Client: What is the target, and where on it does the binder sit?

Consultant: The target is rubredoxin from Bacillota, possibly just one domain of the protein. The site is mostly a helical surface mixing nonpolar and charged side chains, bordered by strand and loop residues.

Client: The target sequence is: MKLWKCSICGYVHEGETAPAVCPKCNAPQDKFVLMDESAAEKIYRSDKTNDLQMKLITLAMEMNAVAEAGIKDNLDPMCVHVFEYAKKAAWEVKQMAKAEIAGHVGKGKF

The starting design, a 72-residue minibinder, is: AGTPSQQLILRLLELLDALQESQDPEQIERIYREGMAQIERGAEAGLLHRREVRRLAQAFRDAYQVVRGSRA

In silico complex, binder last:
Amino acid sequence: MKLWKCSICGYVHEGETAPAVCPKCNAPQDKFVLMDESAAEKIYRSDKTNDLQMKLITLAMEMNAVAEAGIKDNLDPMCVHVFEYAKKAAWEVKQMAKAEIAGHVGKGKF
Amino acid sequence: AGTPSQQLILRLLELLDALQESQDPEQIERIYREGMAQIERGAEAGLLHRREVRRLAQAFRDAYQVVRGSRA
């Protein structure tokens, strides 16, 4: 499978041939550049890690929700302390995963 | 900076944060629908590859379930 990138607007097409017309910017077929096999391979090799990072973000959101509920429940100070720590850790995990995803996006690895 | 595809993905990640920060059920619904609509329009415009659509859409669905459950 090959990736073709429109040199005008950056639209990426997956297929054996470039599209006749760019569906985003209407550029003709000859404006498409076949992406280097190395670039395509980086994307495919990163696929599992990207899926795991995205899932880690939503798991961190769930941990935050549990922690917020525990803080609101307010049973005793030690329980609240655990939930406050969990909320902080969840935020840190989410931000770290977002940073990695953003980096992969910027490097063409997402 | 970045390509239009990269900019869209980064905007969708920010929209996911906005979903988490929403307190109002109506706002939660609006942000969720906006995120899914942007993914769909991005796919139709060729800005998002099939795997990116799958990955982003699943993240929005998962986040929506979390936020709806915690606000119920």

How do they fit together?

Consultant: All structures and outcomes here are a model's predictions, with nothing measured in an assay. The binder's first helix lies along target K94, K98, I101, A102 and V105, while its third runs past target D47, D51, M54, T58 and M61. Each variant is made from, and compared with, the best design so far, called the template.

Client: Binder L16, in the first helix, only grazes target M61. What does L16V do?

Consultant: The variant is expected to be a weaker binder, so L16 stays. Valine just brushes target I57 and M61, and amid other shifts binder R55 loses its hydrogen bond to the backbone of target D47. Being shorter and less suited to helices, valine may support this part of the binder less well.

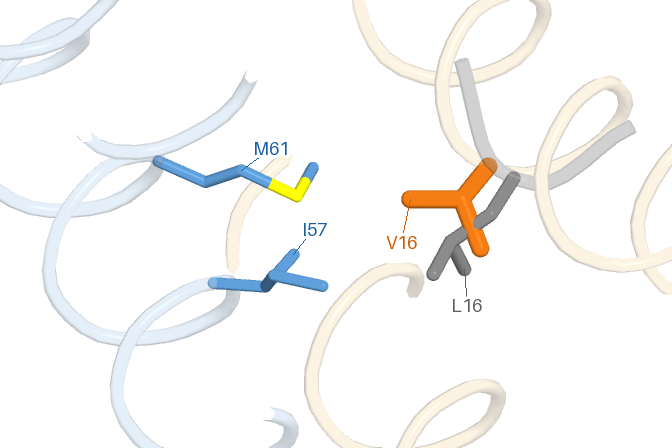
L16V near target I57 and M61, with the old binder laid onto the new pose, the old side chain gray, the new one orange and target residues blue. In every panel, a dashed line is a polar contact in that particular model; the text counts only contacts that most of the models share.

Client: And L16A, at that same light contact with target M61?

Consultant: That is predicted to diminish binding sharply, and no reliable pose emerges. Alanine favors helices, so taken with valine it points to lost bulk: leucine may brace the binder's own fold.

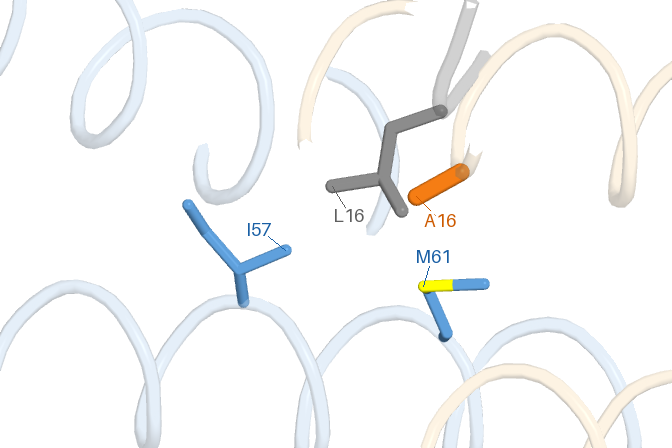
L16A beside target I57 and M61.

Client: Binder Q20 rests against target M61 and K94, hydrogen bonding to the lysine. How does Q20D fare?

Consultant: It is computed to be favorable and becomes the template. Aspartate keeps the M61 contact and forms a salt bridge with K94, a charge pairing that probably explains the gain. Binder L56 and A63 also settle against target F110 and M61, respectively.

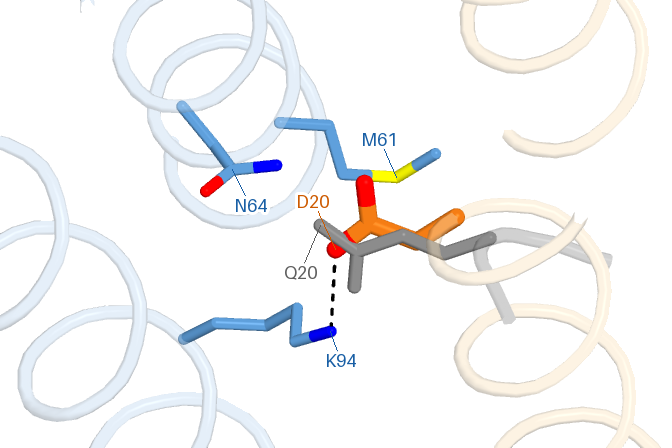
Q20D with target M61, N64 and K94.

Client: In the third helix, binder R51 forms salt bridges with target E14 and D47 and leans on target Y44. What about R51E?

Consultant: A weaker binder is expected, and the template keeps arginine. Glutamate finds no lasting partner, presumably because it brings negative charge to an already acidic patch.

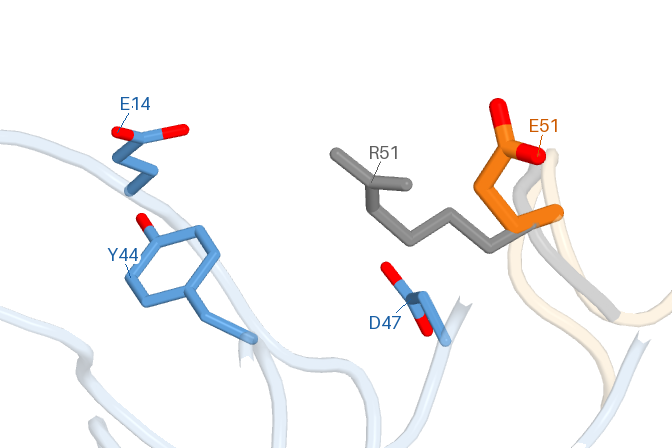
R51E with target E14, Y44 and D47.

Client: Take Q6R, A45F, E52L and A63L together. Binder Q6 contacts target V105 and hydrogen bonds to its backbone, A45 skims target K24, E52 lies against target F110, and A63 against target M61.

Consultant: The set is computed to be highly unfavorable and is dropped. The binder has no dependable placement. Larger side chains might crowd the interface, but no single change can be blamed.

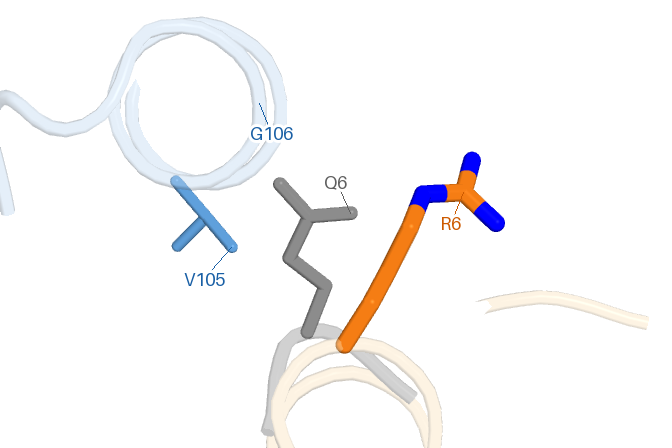
Q6R near target V105 and G106, with the variant laid onto the earlier design's pose.

Client: What of S5E, Q23A, R55S and A59L? Binder S5 has no steady contact, Q23 grazes target E68, and A59 grazes target M54 and T58. R55 forms salt bridges with target D47 and D51 and lies against target N50, M54 and F110.

Consultant: Together they are predicted to diminish binding, so none is kept. S55 hydrogen bonds to target D51 and touches M54, but the salt bridges are gone. L59 nestles against target M54 and I57, E5 brushes V105 and F110, and A23 holds nothing. Losing arginine's charge may outweigh the new packing, though the changes are not separated.

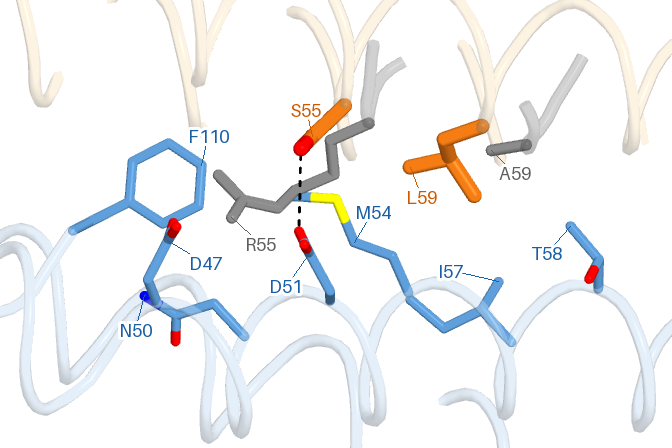
R55S and A59L among target D47, D51, M54, I57 and F110.

Client: Further along the third helix, binder V66 sits against target M61 and E62. What happens with V66E?

Consultant: The change is computed to be unfavorable, and valine remains. Glutamate touches target E62 and A65 but leaves M61. Its carboxylate lies close to that of E62, so repulsion likely adds to the loss of nonpolar contact.

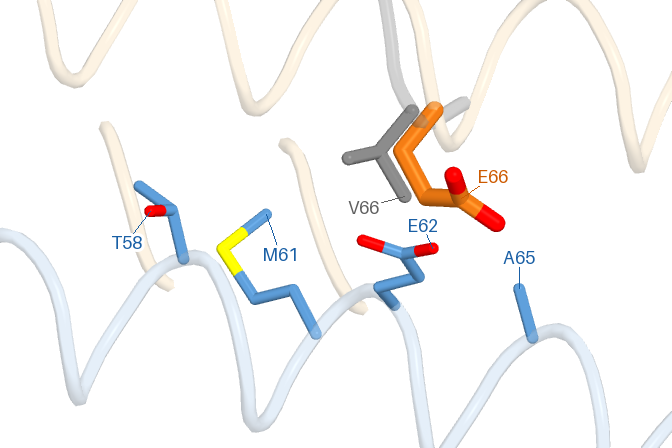
V66E with target M61, E62 and A65.

Client: Near the binder's end, R71 makes a salt bridge with target E68. How about R71F?

Consultant: This variant is expected to be a weaker binder and is set aside. Phenylalanine cannot pair with the acid and settles on nothing else, suggesting that even this peripheral salt bridge contributes.

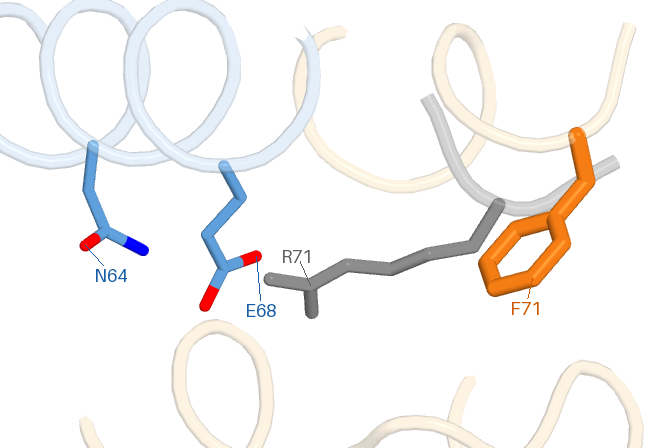
R71F near target N64 and E68.

Client: Binder I9, in the first helix, packs against target V105 and F110. What does I9W bring?

Consultant: It is predicted to diminish binding greatly, so isoleucine stays. Tryptophan keeps those partners and reaches target M54 and I101 too, while binder L56 loses target F110. The large ring may disturb the packing around it; touching more residues need not mean fitting better.

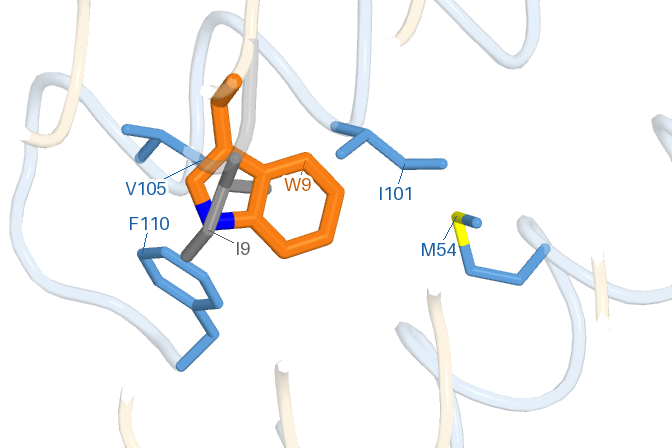
I9W among target M54, I101, V105 and F110.

Client: Consider L13E, E14A, Q23N and H49I. Binder L13 lies on target M54 and I101, and H49 on target V12. Binder E14 lightly touches target K98, as Q23 does target E68.

Consultant: A far weaker binder is expected, with no trustworthy pose, and the template is unchanged. Placing a charge in the nonpolar patch through L13E is a plausible cause, but the other changes could contribute.

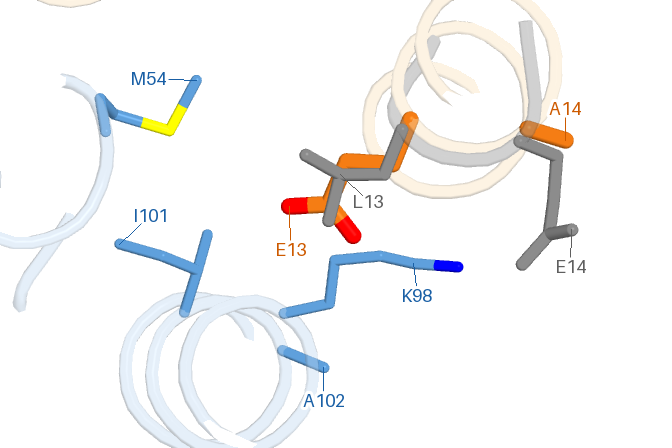
L13E and E14A near target M54, K98 and I101, with the variant laid onto the earlier design's pose.

Client: And D24E, A45E, H49E and R50P? Binder D24 and R50 have no steady partners, A45 skims target K24, and H49, in the loop before the third helix, touches target V12.

Consultant: This combination is predicted to boost binding, and all of it enters the template. E49 hydrogen bonds to the backbone of target V12, and both E49 and P50 rest on target Y11. E24 and E45 make no lasting contact. Elsewhere, binder D17 and D20 gain hydrogen bonds to target Q95 and N64, respectively. Proline may steady the start of the helix and seat the loop against the target's strand, though credit belongs to the set.

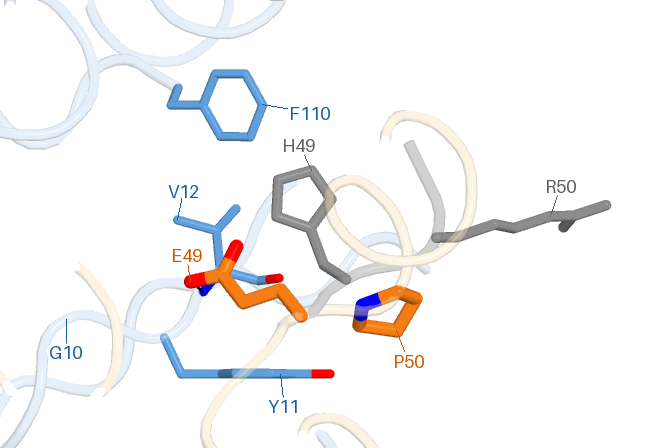
H49E and R50P beside target G10, Y11, V12 and F110.

Client: What about E14D, E49D, R51E and R71E? Binder E14 now pairs with target K98, E49 holds target Y11 and V12, and R71 pairs with target E68. R51 pairs with target D47 and hydrogen bonds to the backbone of target F110.

Consultant: These are computed to be strongly unfavorable and are not adopted. Binder D14 retains its salt bridge, but D49, E51 and E71 all lose hold of the target. Both charge reversals face acids, and aspartate may be too short to reach the strand. Only R51E has also appeared alone, where it was likewise unfavorable.

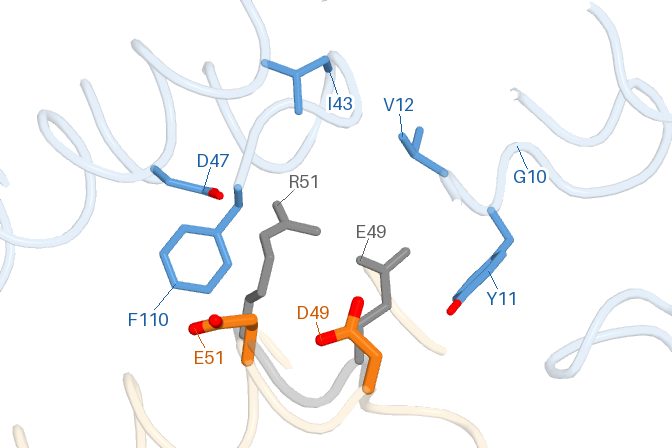
R51E and E49D near target Y11, V12, D47 and F110.

Client: Binder D20 touches target M61 and K94, with a salt bridge to K94 and a hydrogen bond to target N64. What does D20N do?

Consultant: It is predicted to diminish binding, so aspartate stays. Asparagine keeps only M61, and binder E21 slips off target W91. Asparagine is nearly the same shape, and neutral glutamine also fared worse here, so the negative charge is probably what counts.

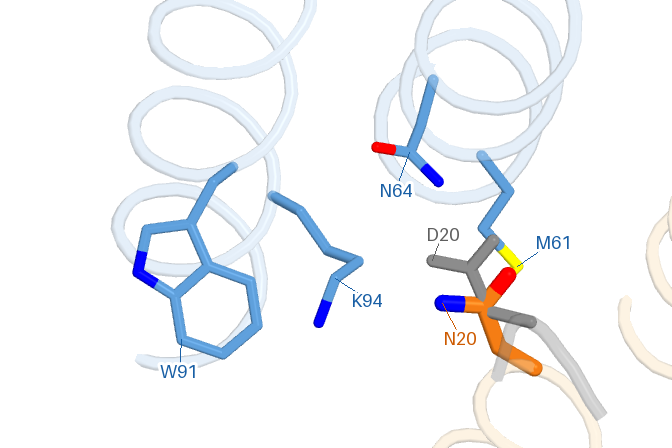
D20N with target M61, N64, W91 and K94.

Client: Binder R55 still pairs with target D47 and D51 and packs against target N50, M54 and F110. How does R55Y compare?

Consultant: The variant is expected to be a much weaker binder and is discarded. It yields no convincing pose. A rigid, neutral ring probably cannot replace a flexible chain that lies along nonpolar neighbors and ends in a positive charge.

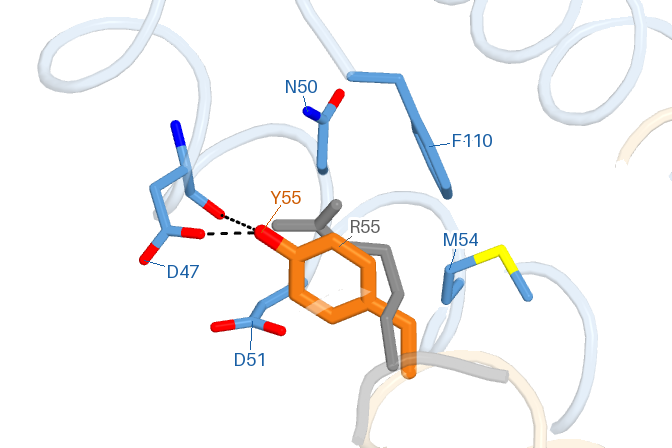
R55Y with target D47, N50, D51, M54 and F110.

Client: And R51Y, where the binder's arginine pairs with target D47 and hydrogen bonds to the backbone of target F110?

Consultant: That is computed to be very unfavorable, leaving R51 in place. Tyrosine keeps the backbone bond and rests on F110, but loses D47, while binder E49 comes away from target Y11. As with glutamate, the missing positive charge is a likely cause.

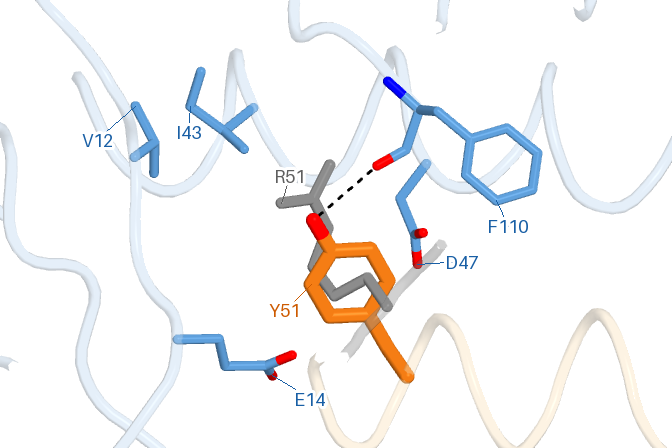
R51Y with target E14, I43, D47 and F110.

Client: Binder Q23, in a loop, only brushes target E68. What comes of Q23M?

Consultant: Predicted binding is about the same, and the template keeps glutamine. Methionine has no steady partner, which suggests this position contributes little. Some contacts shift, including losses at binder D20, without a clear net effect.

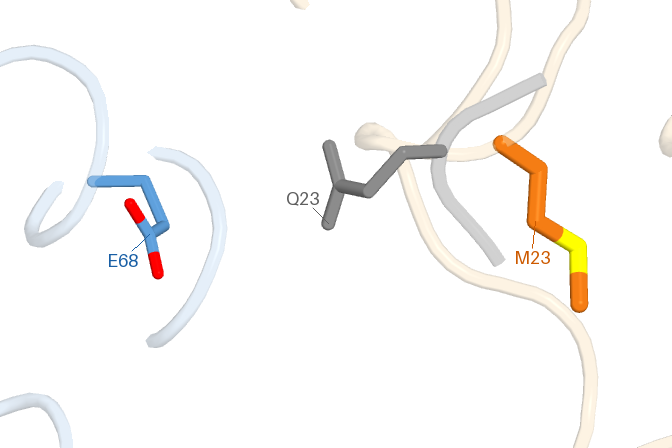
Q23M near target E68.

Client: Binder Q6 sits against target V105 and hydrogen bonds to its backbone. What about Q6H?

Consultant: The change is computed to be roughly neutral and is not carried forward. Histidine preserves both interactions and also touches target G106. Either side chain can donate a hydrogen bond, which may make them interchangeable here.

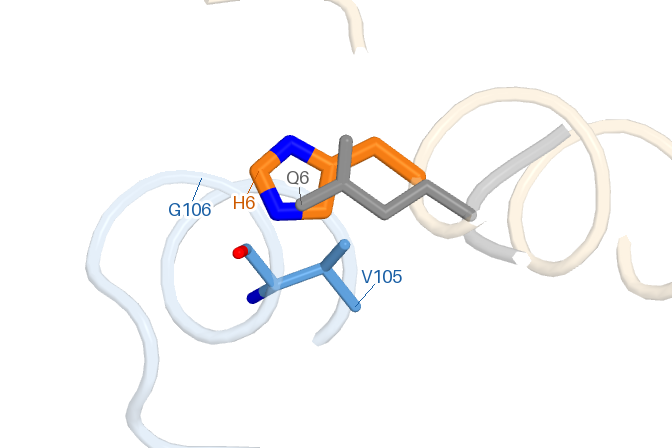
Q6H beside target V105 and G106.

Client: Binder E52, in the third helix, lies against target F110. How does E52Q fare?

Consultant: It is predicted to boost binding and joins the template. Glutamine keeps the packing and adds a hydrogen bond to the backbone of F110. Its amide can donate to a backbone oxygen, which a charged glutamate cannot, and that likely explains the gain.

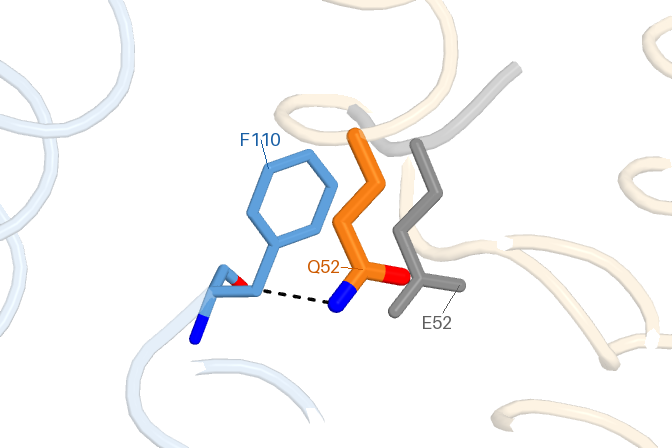
E52Q beside target F110.

Client: Which design comes out best overall?

Consultant: The one carrying Q20D, D24E, A45E, H49E, R50P and E52Q. It is expected to be a far stronger binder than the starting design, and its interface is predicted with confidence.

Its sequence is: AGTPSQQLILRLLELLDALDESQEPEQIERIYREGMAQIERGAEEGLLEPRQVRRLAQAFRDAYQVVRGSRA

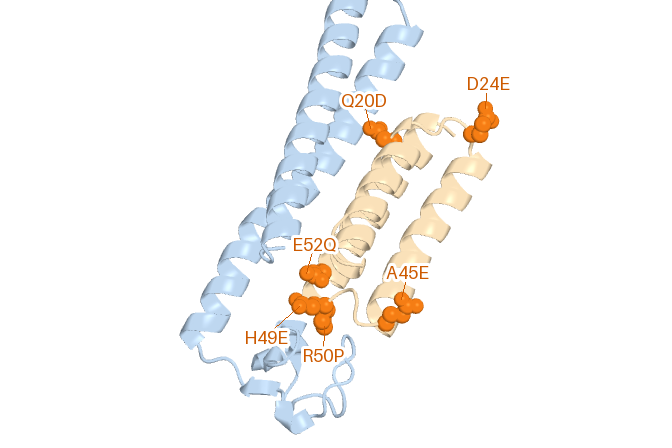
The whole final complex, with the target pale blue, the binder pale orange and side chains that differ from the start as orange spheres.

Client: So what does this target want from a binder?

Consultant: The predictions favor a nonpolar center ringed by matched charges. Binder I9 and L13 cover target M54, I101, V105 and F110, V66 covers target M61, and L16 appears to need its bulk. Binder acids at 14, 17 and 20 meet target K94 and K98, with the clearest evidence for aspartate at 20. Binder arginines at 51 and 55 suit the acidic patch around target D47 and D51, as R71 suits target E68.

They also favor hydrogen bonds to the target's backbone: binder glutamine or histidine at 6 for V105, glutamine at 52 for F110 and, as part of a combined change, glutamate at 49 for V12, alongside proline at 50. They argue against shrinking binder L16, neutralizing D20, placing acids at 51 or 66, and putting aromatic rings at 9, 51, 55 or 71.